# Shaping an antibody against a charged, helical site on a LuxR-type regulator

A surface that mixes charged and oily side chains poses an awkward chemical problem: a binder must cover the oily patches while giving buried polar groups partners to replace water. This site, on a LuxR C-terminal-related transcriptional regulator from Mycolicibacterium, had several glutamates and arginines lying among leucines and an exposed phenylalanine. The binder was an antibody Fv. Every structure and binding outcome here was computed, and none came from an experiment.

Target sequence: MTTTRNATSDGCSCGFRQGQHLTSTATARPHLTERQREVILAWLQYGTKERVAEELFVTASTVKTHLQRVRQSYTDAGRPASSKFALFIRAVQDGLIDIRDDEMLRRFFANHDDR

Starting antibody: VH: DVQLQESGPSLVKPSQTLSLTCSVTGDSVTSDYWSWIRKFPGNRLEYMGFVNDDGKTYYNPSLKSRISITRDTSKNQYYLDLNSVTTEDTATYYCANLGNNYWGQGTLVTVSA VL: DIVLTQSPATLSVTPGNSVSLSCRASQSVSIFFHWYQQKSHESPRLLIKYVSQRVSGIPSRFSGSGSGTDFTLSINSVETEDFGMYFCQQSSGGTLTFGGGTKLEIK

The two are predicted to dock like this:
């Protein structure tokens, strides 16, 4: 829904609204803790909650809860990350993953391709 | 701001239990994993163990028969107990959250008769 | 358990020269591999996280690389404030260990 609109009308400019306010959705950054960043990286690298749980020494249920909170934080920032691919794109946009670092990228893709 | 501060005795006699407290402000001890690390004379670091966000613990196998890490969520503190200490346990003890790079200032504990 | 072996134990360098510090793991480790610096009378300081990602505020002369069992911390044009201890750390497979450290000292 577009909420901002500017309209010229007879004798009153106070009712003008123009377009959508897009800055809140494209540039907003979620508030992620370092733990949440660690969960994102492990999730993107290992691909299963069970493997993430083993690496982080918690339960798979706890991993699920962390991922839900991460996704909610992105939704609250207007930048949904509902799929693993979407979350990967968000991680790149937000600097958690440097796409110019070939060694880092190979780790993410090699593990997924072999499964 | 997150701050970690170690407290406890600076001198412990051999065969006693070394007990330290880490007080955490600015974050919850249930939000992440919280660690104890020590540095020996000669600058070697040893990871001792952690308590995780759901209360699960990990202990370095070399210490497993002697170490206990616990927490008190109402005080926002976590603790180190190291039993049956010897002079080889003389070290600077740090509490830390490694993932967020939070470290206490360290406390030197000397084990001597 | 995964053993991290750092070499050399001591590295003497003239400021302005570049160095590489090695860390070798006894078995393959995950992306959760990090480098710490510790100067005298200070707490350890995280330099590089996830093998190669420099922490905010760390000078660009520090870089990390490696995979599997072999990892390197590189310091281009060492400065006098860089002298001290360097440790690698890993947390793969439910274990968390530090390397034995490399002391970087003035030549």

Residues are numbered sequentially along each chain, not by a standard antibody scheme. In the starting model, the heavy chain gathered around target Arg35 and Phe57, while the light chain covered target Leu41, Ala42 and Leu56 and reached Arg107. Each design was built from and compared with the baseline, the best design up to that point.

## Design 1

Following heavy-chain S31F+Y33H+K56Y+T57Y, the antibody was predicted to bind less tightly. Heavy-chain Tyr33 had packed against target Arg35, Ser31 had grazed it, and the other two positions had no steady contact. The variant could not be placed confidently, so the cause remained unclear, and the starting design stayed the baseline.

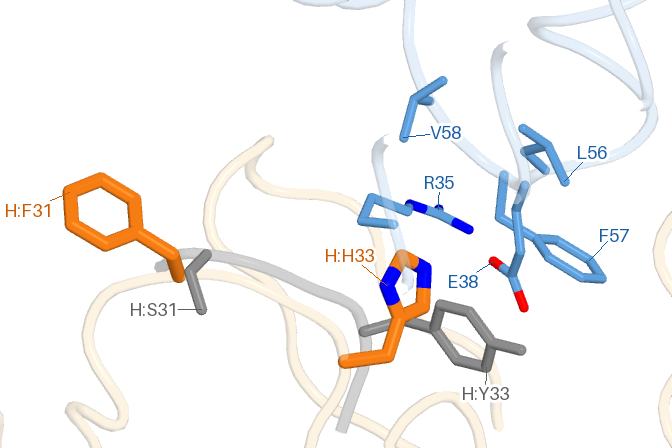
Heavy-chain Y33H and S31F with target Arg35, Glu38, Leu56, Phe57 and Val58; in all close-ups, old side chains are gray, new ones orange and target residues blue. Here and below, any dashes link polar atoms that lie close in one sampled model; the text follows the consensus of the predictions, so the two can differ.

## Design 2

Here heavy-chain F50Y lowered predicted binding. This CDR-H2 phenylalanine had packed against target Phe57, and its replacement left no reliable pose. Tyrosine adds only a hydroxyl, so one inference is that the spot lacked room or a polar partner for it.

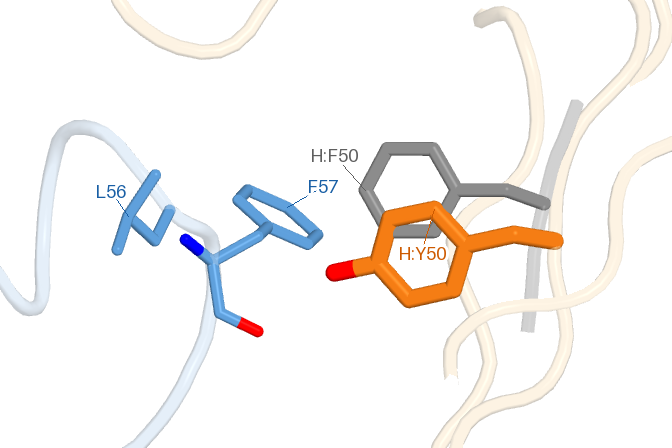
Heavy-chain F50Y, laid onto the earlier pose, with target Leu56 and Phe57.

## Design 3

The predicted change for heavy-chain D53Y with light-chain I31L+S52Q+S91A was a decrease in binding. Heavy-chain Asp53 had formed a salt bridge with target Arg35 and a hydrogen bond to His66. Light-chain Ile31 had packed on target Gln45, Met104 and Arg107, Ser52 had bonded to target Asp101, and Ser91 had grazed target Glu55. Losing the acid beside Arg35 was a plausible cost, but the new pose was too uncertain to tell.

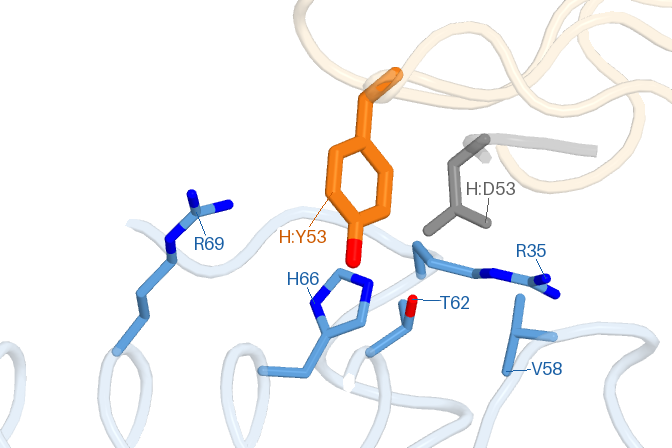
Heavy-chain D53Y with target Arg35, Val58, Thr62, His66 and Arg69.

## Design 4

The effect of heavy-chain F50W+N52D+Y58D+N100D on modelled affinity was detrimental. Heavy-chain Phe50 and Tyr58 had both rested on target Phe57. Asn52 had hydrogen-bonded to target Arg35 and the backbone of Leu56 and Phe57, and Asn100 to the backbone of target Glu34. No dependable pose emerged. Aspartate cannot donate hydrogen bonds as asparagine does, and the added negative charge may have suited this acidic site poorly.

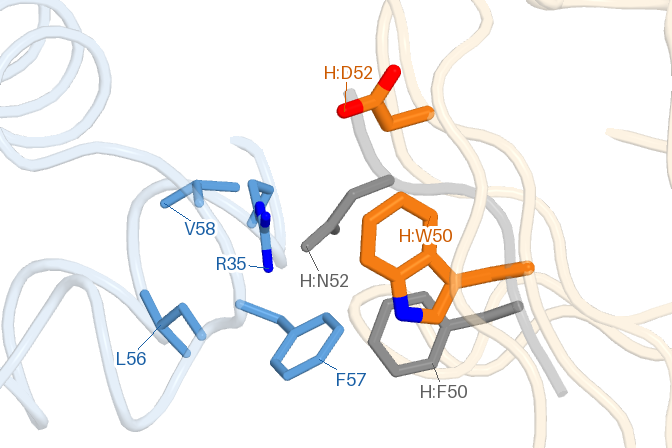
Heavy-chain N52D and F50W, laid onto the earlier pose, with target Arg35, Leu56, Phe57 and Val58.

## Design 5

With heavy-chain Y33R+Y58H and light-chain F32Y+Y50V installed, the antibody was predicted to be an inferior binder. All four substitutions altered aromatic contacts: the heavy-chain tyrosines on target Arg35 and Phe57, light-chain Phe32 on target Glu38, Ala42 and Leu56, and light-chain Tyr50 on target Leu41. The model found no convincing placement, and no single change could be blamed.

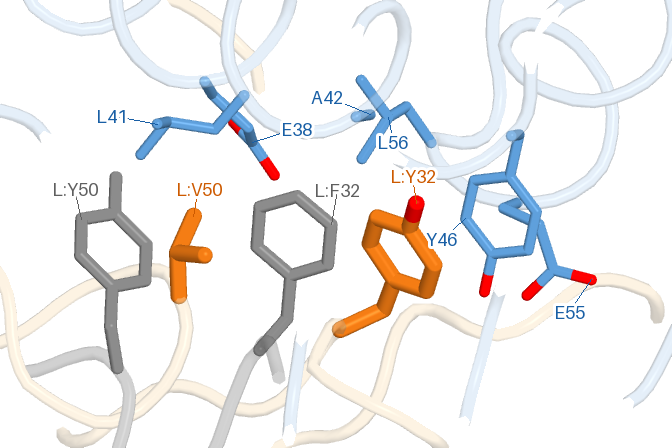
Light-chain F32Y and Y50V with target Glu38, Leu41, Ala42, Tyr46, Glu55 and Leu56.

## Design 6

Following heavy-chain D53E, the antibody was predicted to bind far more tightly. Glutamate kept the salt bridge to target Arg35 and the hydrogen bond to His66, and added packing on Thr62 and His66. Its extra methylene probably let the same charge sit more snugly against that helix.

Next door, heavy-chain Asp54 gained packing and a backbone hydrogen bond at target Thr59. The backbone bond to target Arg107 passed from light-chain Gly66 to Val29, and light-chain Ile31 left target Gln45. This design became the baseline.

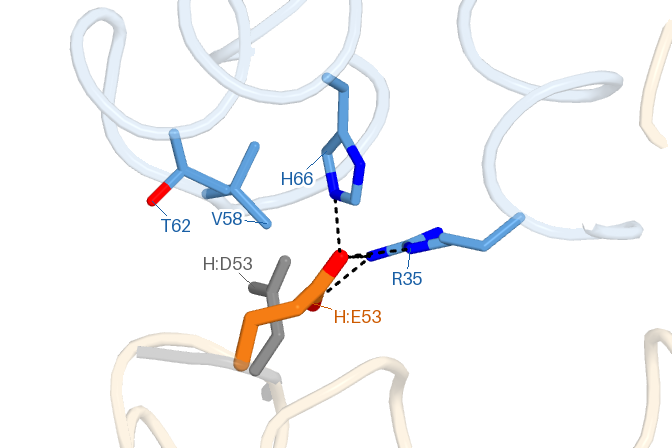
Heavy-chain D53E with target Arg35, Val58, Thr62 and His66.

## Design 7

Heavy-chain E53H with light-chain I31H+F32L+G93I sharply lowered predicted binding. The set removed the heavy-chain acid paired with target Arg35, along with the light-chain ring spanning target Glu38, Leu41, Ala42, Glu55 and Leu56. Light-chain Ile31 had packed on target Met104, while Gly93 had only skimmed target Glu54 and Glu55. Either of the first two losses could have mattered, but no trustworthy pose remained to show which.

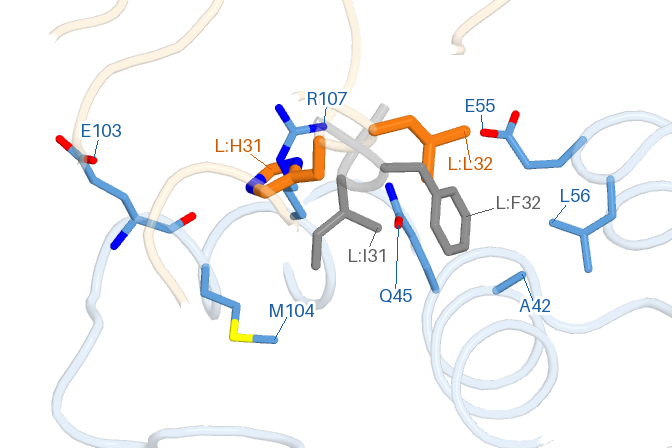
Light-chain F32L and I31H, laid onto the earlier pose, with target Ala42, Gln45, Glu55, Leu56, Glu103, Met104 and Arg107.

## Design 8

For heavy-chain V29I+N101S with light-chain V51I+T95L, the predicted change in binding was essentially none. None of the original side chains had steadily touched the target. Afterward only light-chain Ile51 did, packing on target Arg107, which brought no evident benefit. Design 6 remained the baseline.

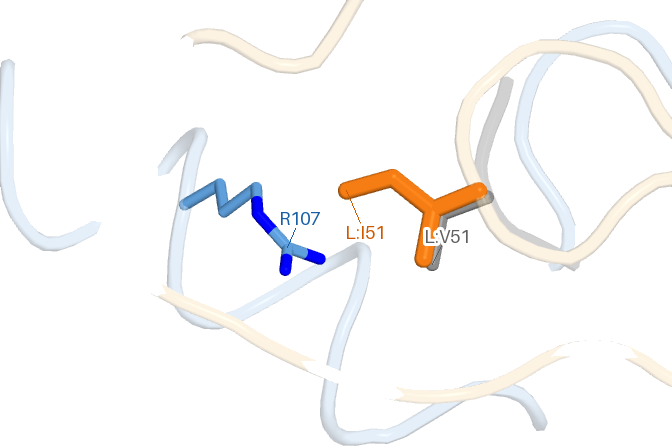
Light-chain V51I with target Arg107.

## Design 9

The expected effect of heavy-chain S31T+D32W with light-chain S30F+F32L was strongly detrimental. Heavy-chain Trp32 packed on target Arg35 and Glu38 but gave up the aspartate's salt bridge to Arg35, and Thr31 lost a faint contact. Light-chain Phe30 traded a hydrogen bond to target Glu55 for packing on Tyr46 and Arg107, while Leu32 merely brushed a patch that phenylalanine had covered. The new rings apparently could not repay the lost polar bonds and central packing.

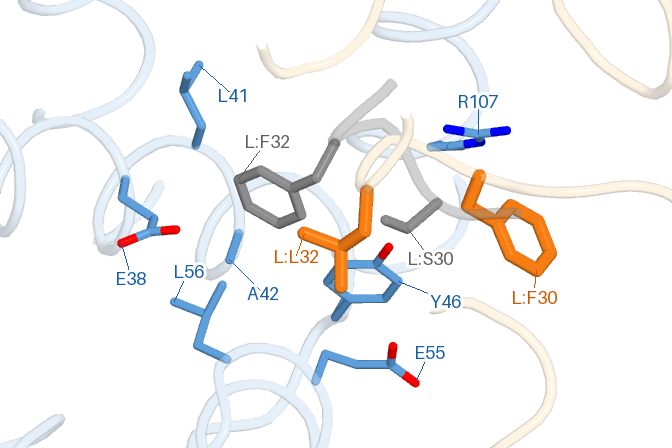
Light-chain F32L and S30F with target Glu38, Leu41, Ala42, Tyr46, Glu55, Leu56 and Arg107.

## Design 10

With light-chain G93K installed, the antibody was predicted to be a far inferior binder. This CDR-L3 glycine had lain beside target Glu54 and Glu55, seemingly good company for a lysine. Yet the variant had no confident pose, and the contacts offered no explanation.

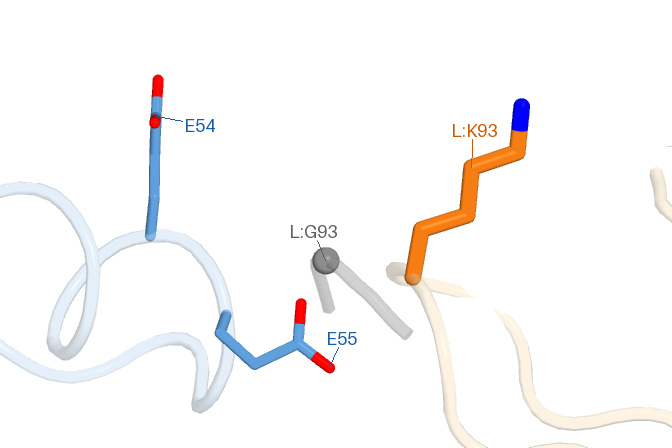
Light-chain G93K, laid onto the earlier pose, with target Glu54 and Glu55.

## Design 11

Following heavy-chain G99K with light-chain F32H+S52R, the antibody was predicted to bind less tightly. Heavy-chain Lys99 turned a glancing contact into a salt bridge with target Glu38, but the pose shifted. Light-chain His32 kept none of the phenylalanine's packing, and Arg52 lost the serine's bond to target Asp101. Other CDR-L1 contacts with target Glu55, Met104 and Arg107 also disappeared, suggesting that the new ion pair could not offset a loosened light chain.

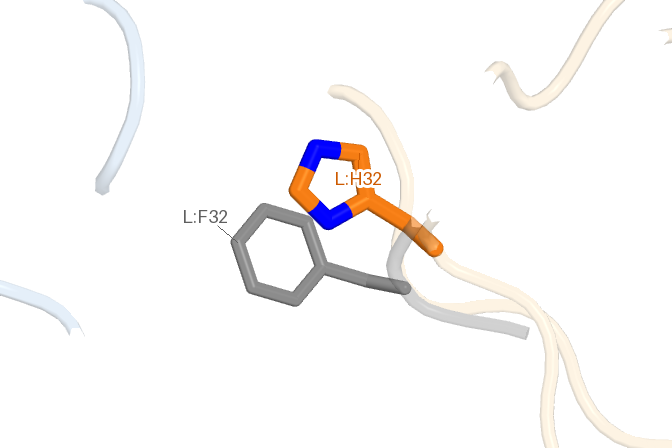
Light-chain F32H, with the old binder laid onto the new pose and no target residue close enough to draw.

## Design 12

Here heavy-chain Y33R+K56R+G99I with light-chain G93K raised predicted binding. Heavy-chain Arg33 still packed on target Arg35, despite their like charges, and added a salt bridge to Glu38. Heavy-chain Arg56 lay on target Phe57 as the lysine had, and Ile99 packed on target Glu34, which glycine had hardly reached. Light-chain Lys93 bonded through its backbone to target Glu55, while light-chain Val29 lost its bond to target Arg107.

G93K had been predicted to hurt badly on its own, and Y33R had appeared in the weaker Design 5, so their value probably depended on context. All four substitutions entered the baseline, with none individually credited.

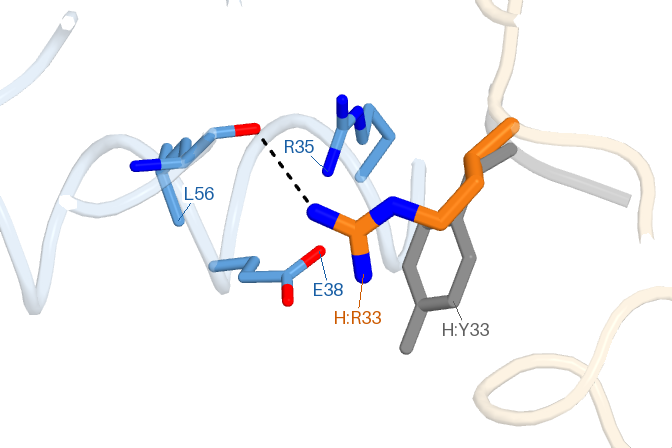
Heavy-chain Y33R with target Arg35, Glu38 and Leu56.

## Design 13

The predicted change for heavy-chain R33Y with light-chain V51T+G94R was a decrease in binding. The restored tyrosine packed on target Arg35 but could not form the salt bridge to Glu38, and heavy-chain Asp32 lost its own bridge to Arg35. Light-chain Arg94 exchanged the glycine's backbone bond to target Glu55 for packing on Phe57, and Thr51 drew away from target Arg107. A thinner polar network was a plausible cause.

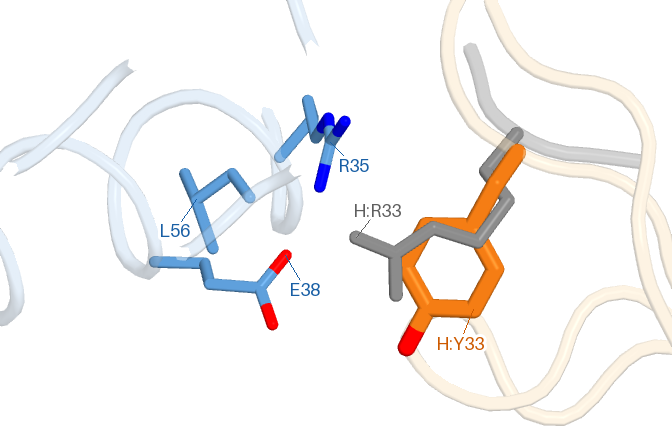
Heavy-chain R33Y with target Arg35, Glu38 and Leu56.

## Design 14

The effect of heavy-chain R33Y+N52Y with light-chain F32Y+Y50F on modelled affinity was strongly detrimental. Besides removing heavy-chain Arg33 again, this put a bulky ring where Asn52 had bonded to the backbone of target Phe57. It also moved a hydroxyl between the two light-chain rings that packed on target Leu41. Crowding or a buried hydroxyl might have been responsible, but the variant could not be placed reliably.

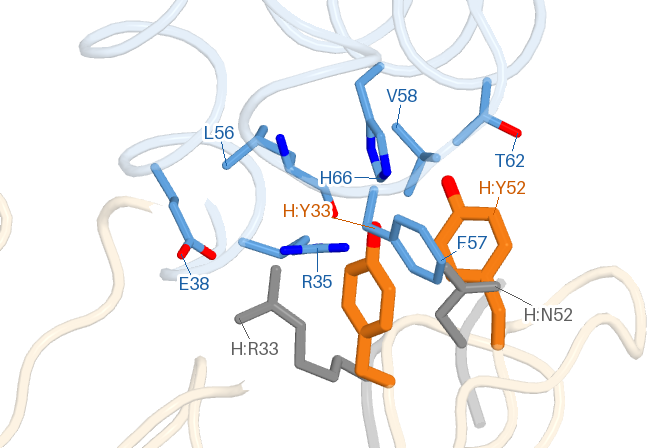
Heavy-chain R33Y and N52Y, laid onto the earlier pose, with target Arg35, Glu38, Leu56, Phe57, Val58, Thr62 and His66.

## Design 15

With heavy-chain N101S and light-chain V51I+L96I installed, the antibody was predicted to be a superior binder. Heavy-chain 101 and light-chain 96 made no steady target contact before or after, and light-chain 51 still only grazed target Arg107. The contacts changed elsewhere in CDR-L3: light-chain Ser92 gained a hydrogen bond to target Glu55, and Lys93 gained packing and a salt bridge with target Glu54, as backbone bonds from Lys93 and Gly94 to Glu55 gave way.

Light-chain Ile96 may have reshaped its loop. However, the other two substitutions had been tried only in a different setting, Design 8, so its role was not isolated. All three joined the baseline.

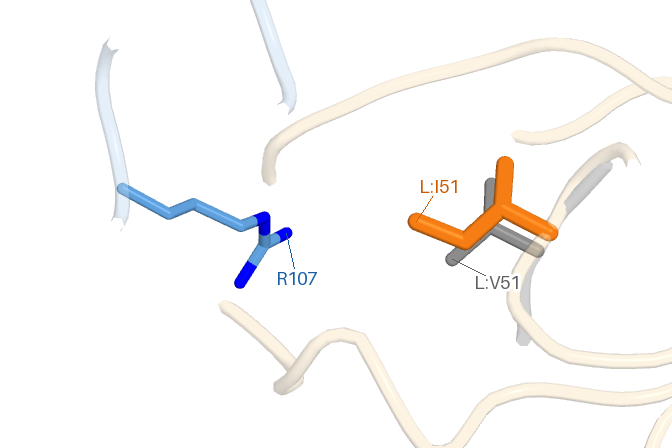
Light-chain V51I with target Arg107.

## Design 16

Following light-chain Q53G, the antibody was predicted to bind about as tightly as the baseline. The CDR-L2 glutamine had hydrogen-bonded to the backbone of target Leu96, and glycine made no steady contact. That bond was evidently worth little, perhaps because water could replace it. The substitution was not kept.

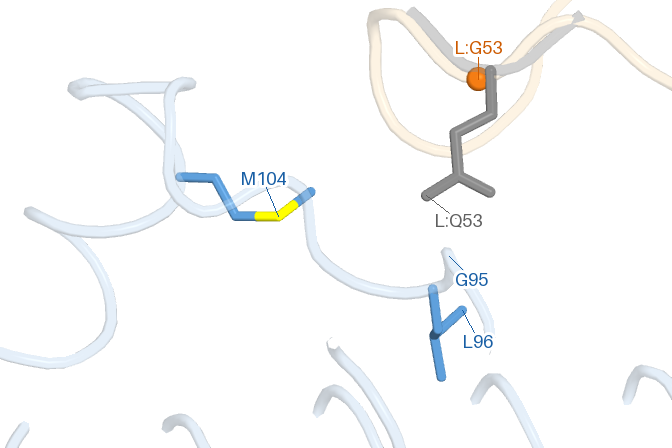
Light-chain Q53G with target Gly95, Leu96 and Met104.

## Design 17

Heavy-chain D54I+N100S with light-chain S92Y greatly lowered predicted binding. Heavy-chain Asp54 had hydrogen-bonded to target Thr59, including its backbone, and to Thr62, whereas isoleucine kept only the packing on Val58. Light-chain Tyr92 swapped the serine's bond to target Glu55 for packing on Tyr46. Heavy-chain Ser100 rested on target Glu34 as asparagine had. The lost hydrogen bonds offered the likeliest explanation.

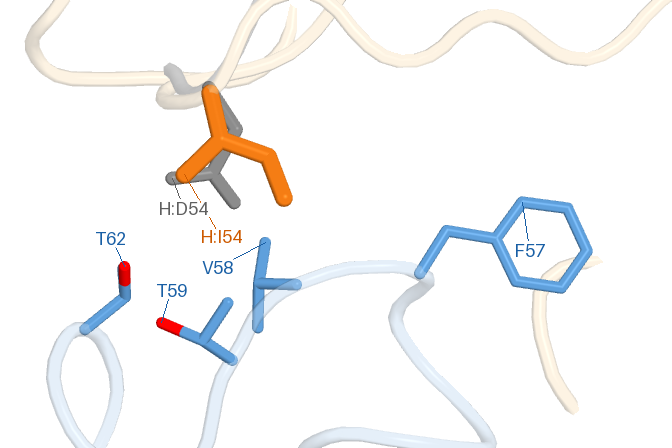
Heavy-chain D54I with target Phe57, Val58, Thr59 and Thr62.

## Design 18

The predicted change for heavy-chain R33A with light-chain I51D+S92N+G94S was a large decrease in binding. Light-chain Asp51 gained a salt bridge to target Arg107, and Ser94 gained backbone bonds to target Glu55 and Phe57. However, light-chain Asn92 lost the serine's bond to Glu55. Heavy-chain Ala33 hardly reached target Arg35 and lacked the bond that arginine had been making to the backbone of target Leu56. Heavy-chain contacts with target Glu38, Thr59 and His66 also fell away, and these losses apparently outweighed the gains.

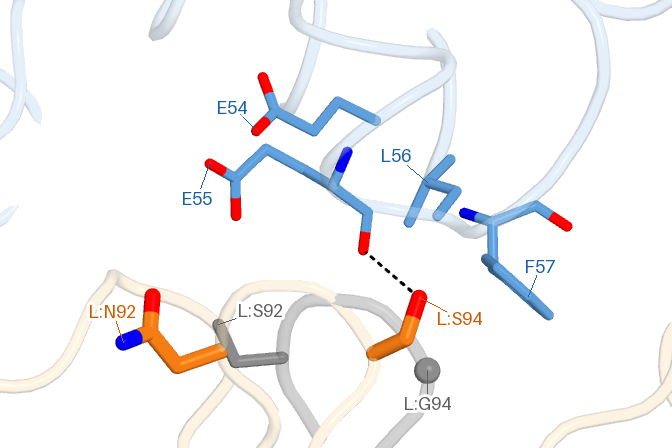
Light-chain G94S and S92N with target Glu54, Glu55, Leu56 and Phe57.

## The final design

Design 15 was the best overall, with a confidently modelled interface and far better predicted binding than the start. It carried heavy-chain Y33R+D53E+K56R+G99I+N101S and light-chain V51I+G93K+L96I.

Final antibody: VH: DVQLQESGPSLVKPSQTLSLTCSVTGDSVTSDRWSWIRKFPGNRLEYMGFVNEDGRTYYNPSLKSRISITRDTSKNQYYLDLNSVTTEDTATYYCANLINSYWGQGTLVTVSA VL: DIVLTQSPATLSVTPGNSVSLSCRASQSVSIFFHWYQQKSHESPRLLIKYISQRVSGIPSRFSGSGSGTDFTLSINSVETEDFGMYFCQQSSKGTITFGGGTKLEIK

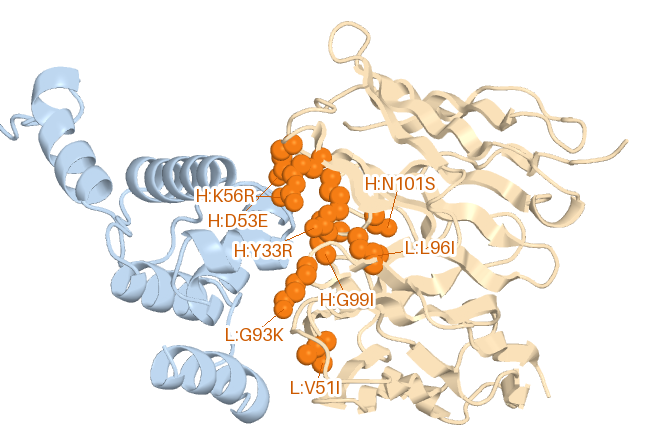
The final complex, with the target pale blue, the binder pale orange and side chains that differ from the start as orange spheres.

## What this target wants

The predictions favored acids around target Arg35: aspartate at heavy-chain 32 and, most clearly, glutamate at heavy-chain 53, which also packed on target Thr62 and His66. They favored hydrogen-bonding side chains along target residues 56 to 62, supplied by heavy-chain Arg33, Asn52, Asp54 and Arg56, though these were changed only in combinations.

Phenylalanine was preferred over tyrosine at heavy-chain 50, against target Phe57. It also appeared important at light-chain 32, over target Leu41, Ala42 and Leu56: every design replacing it fared worse, although each carried other changes. In the final setting, heavy-chain Ile99 covered target Glu34 and Glu38, and light-chain Ser92 and Lys93 suited target Glu55 and Glu54.

The predictions argued against trading these polar partners for bulky hydrophobic groups, adding a salt bridge while sacrificing established packing, or assuming that a substitution would behave alike in every background.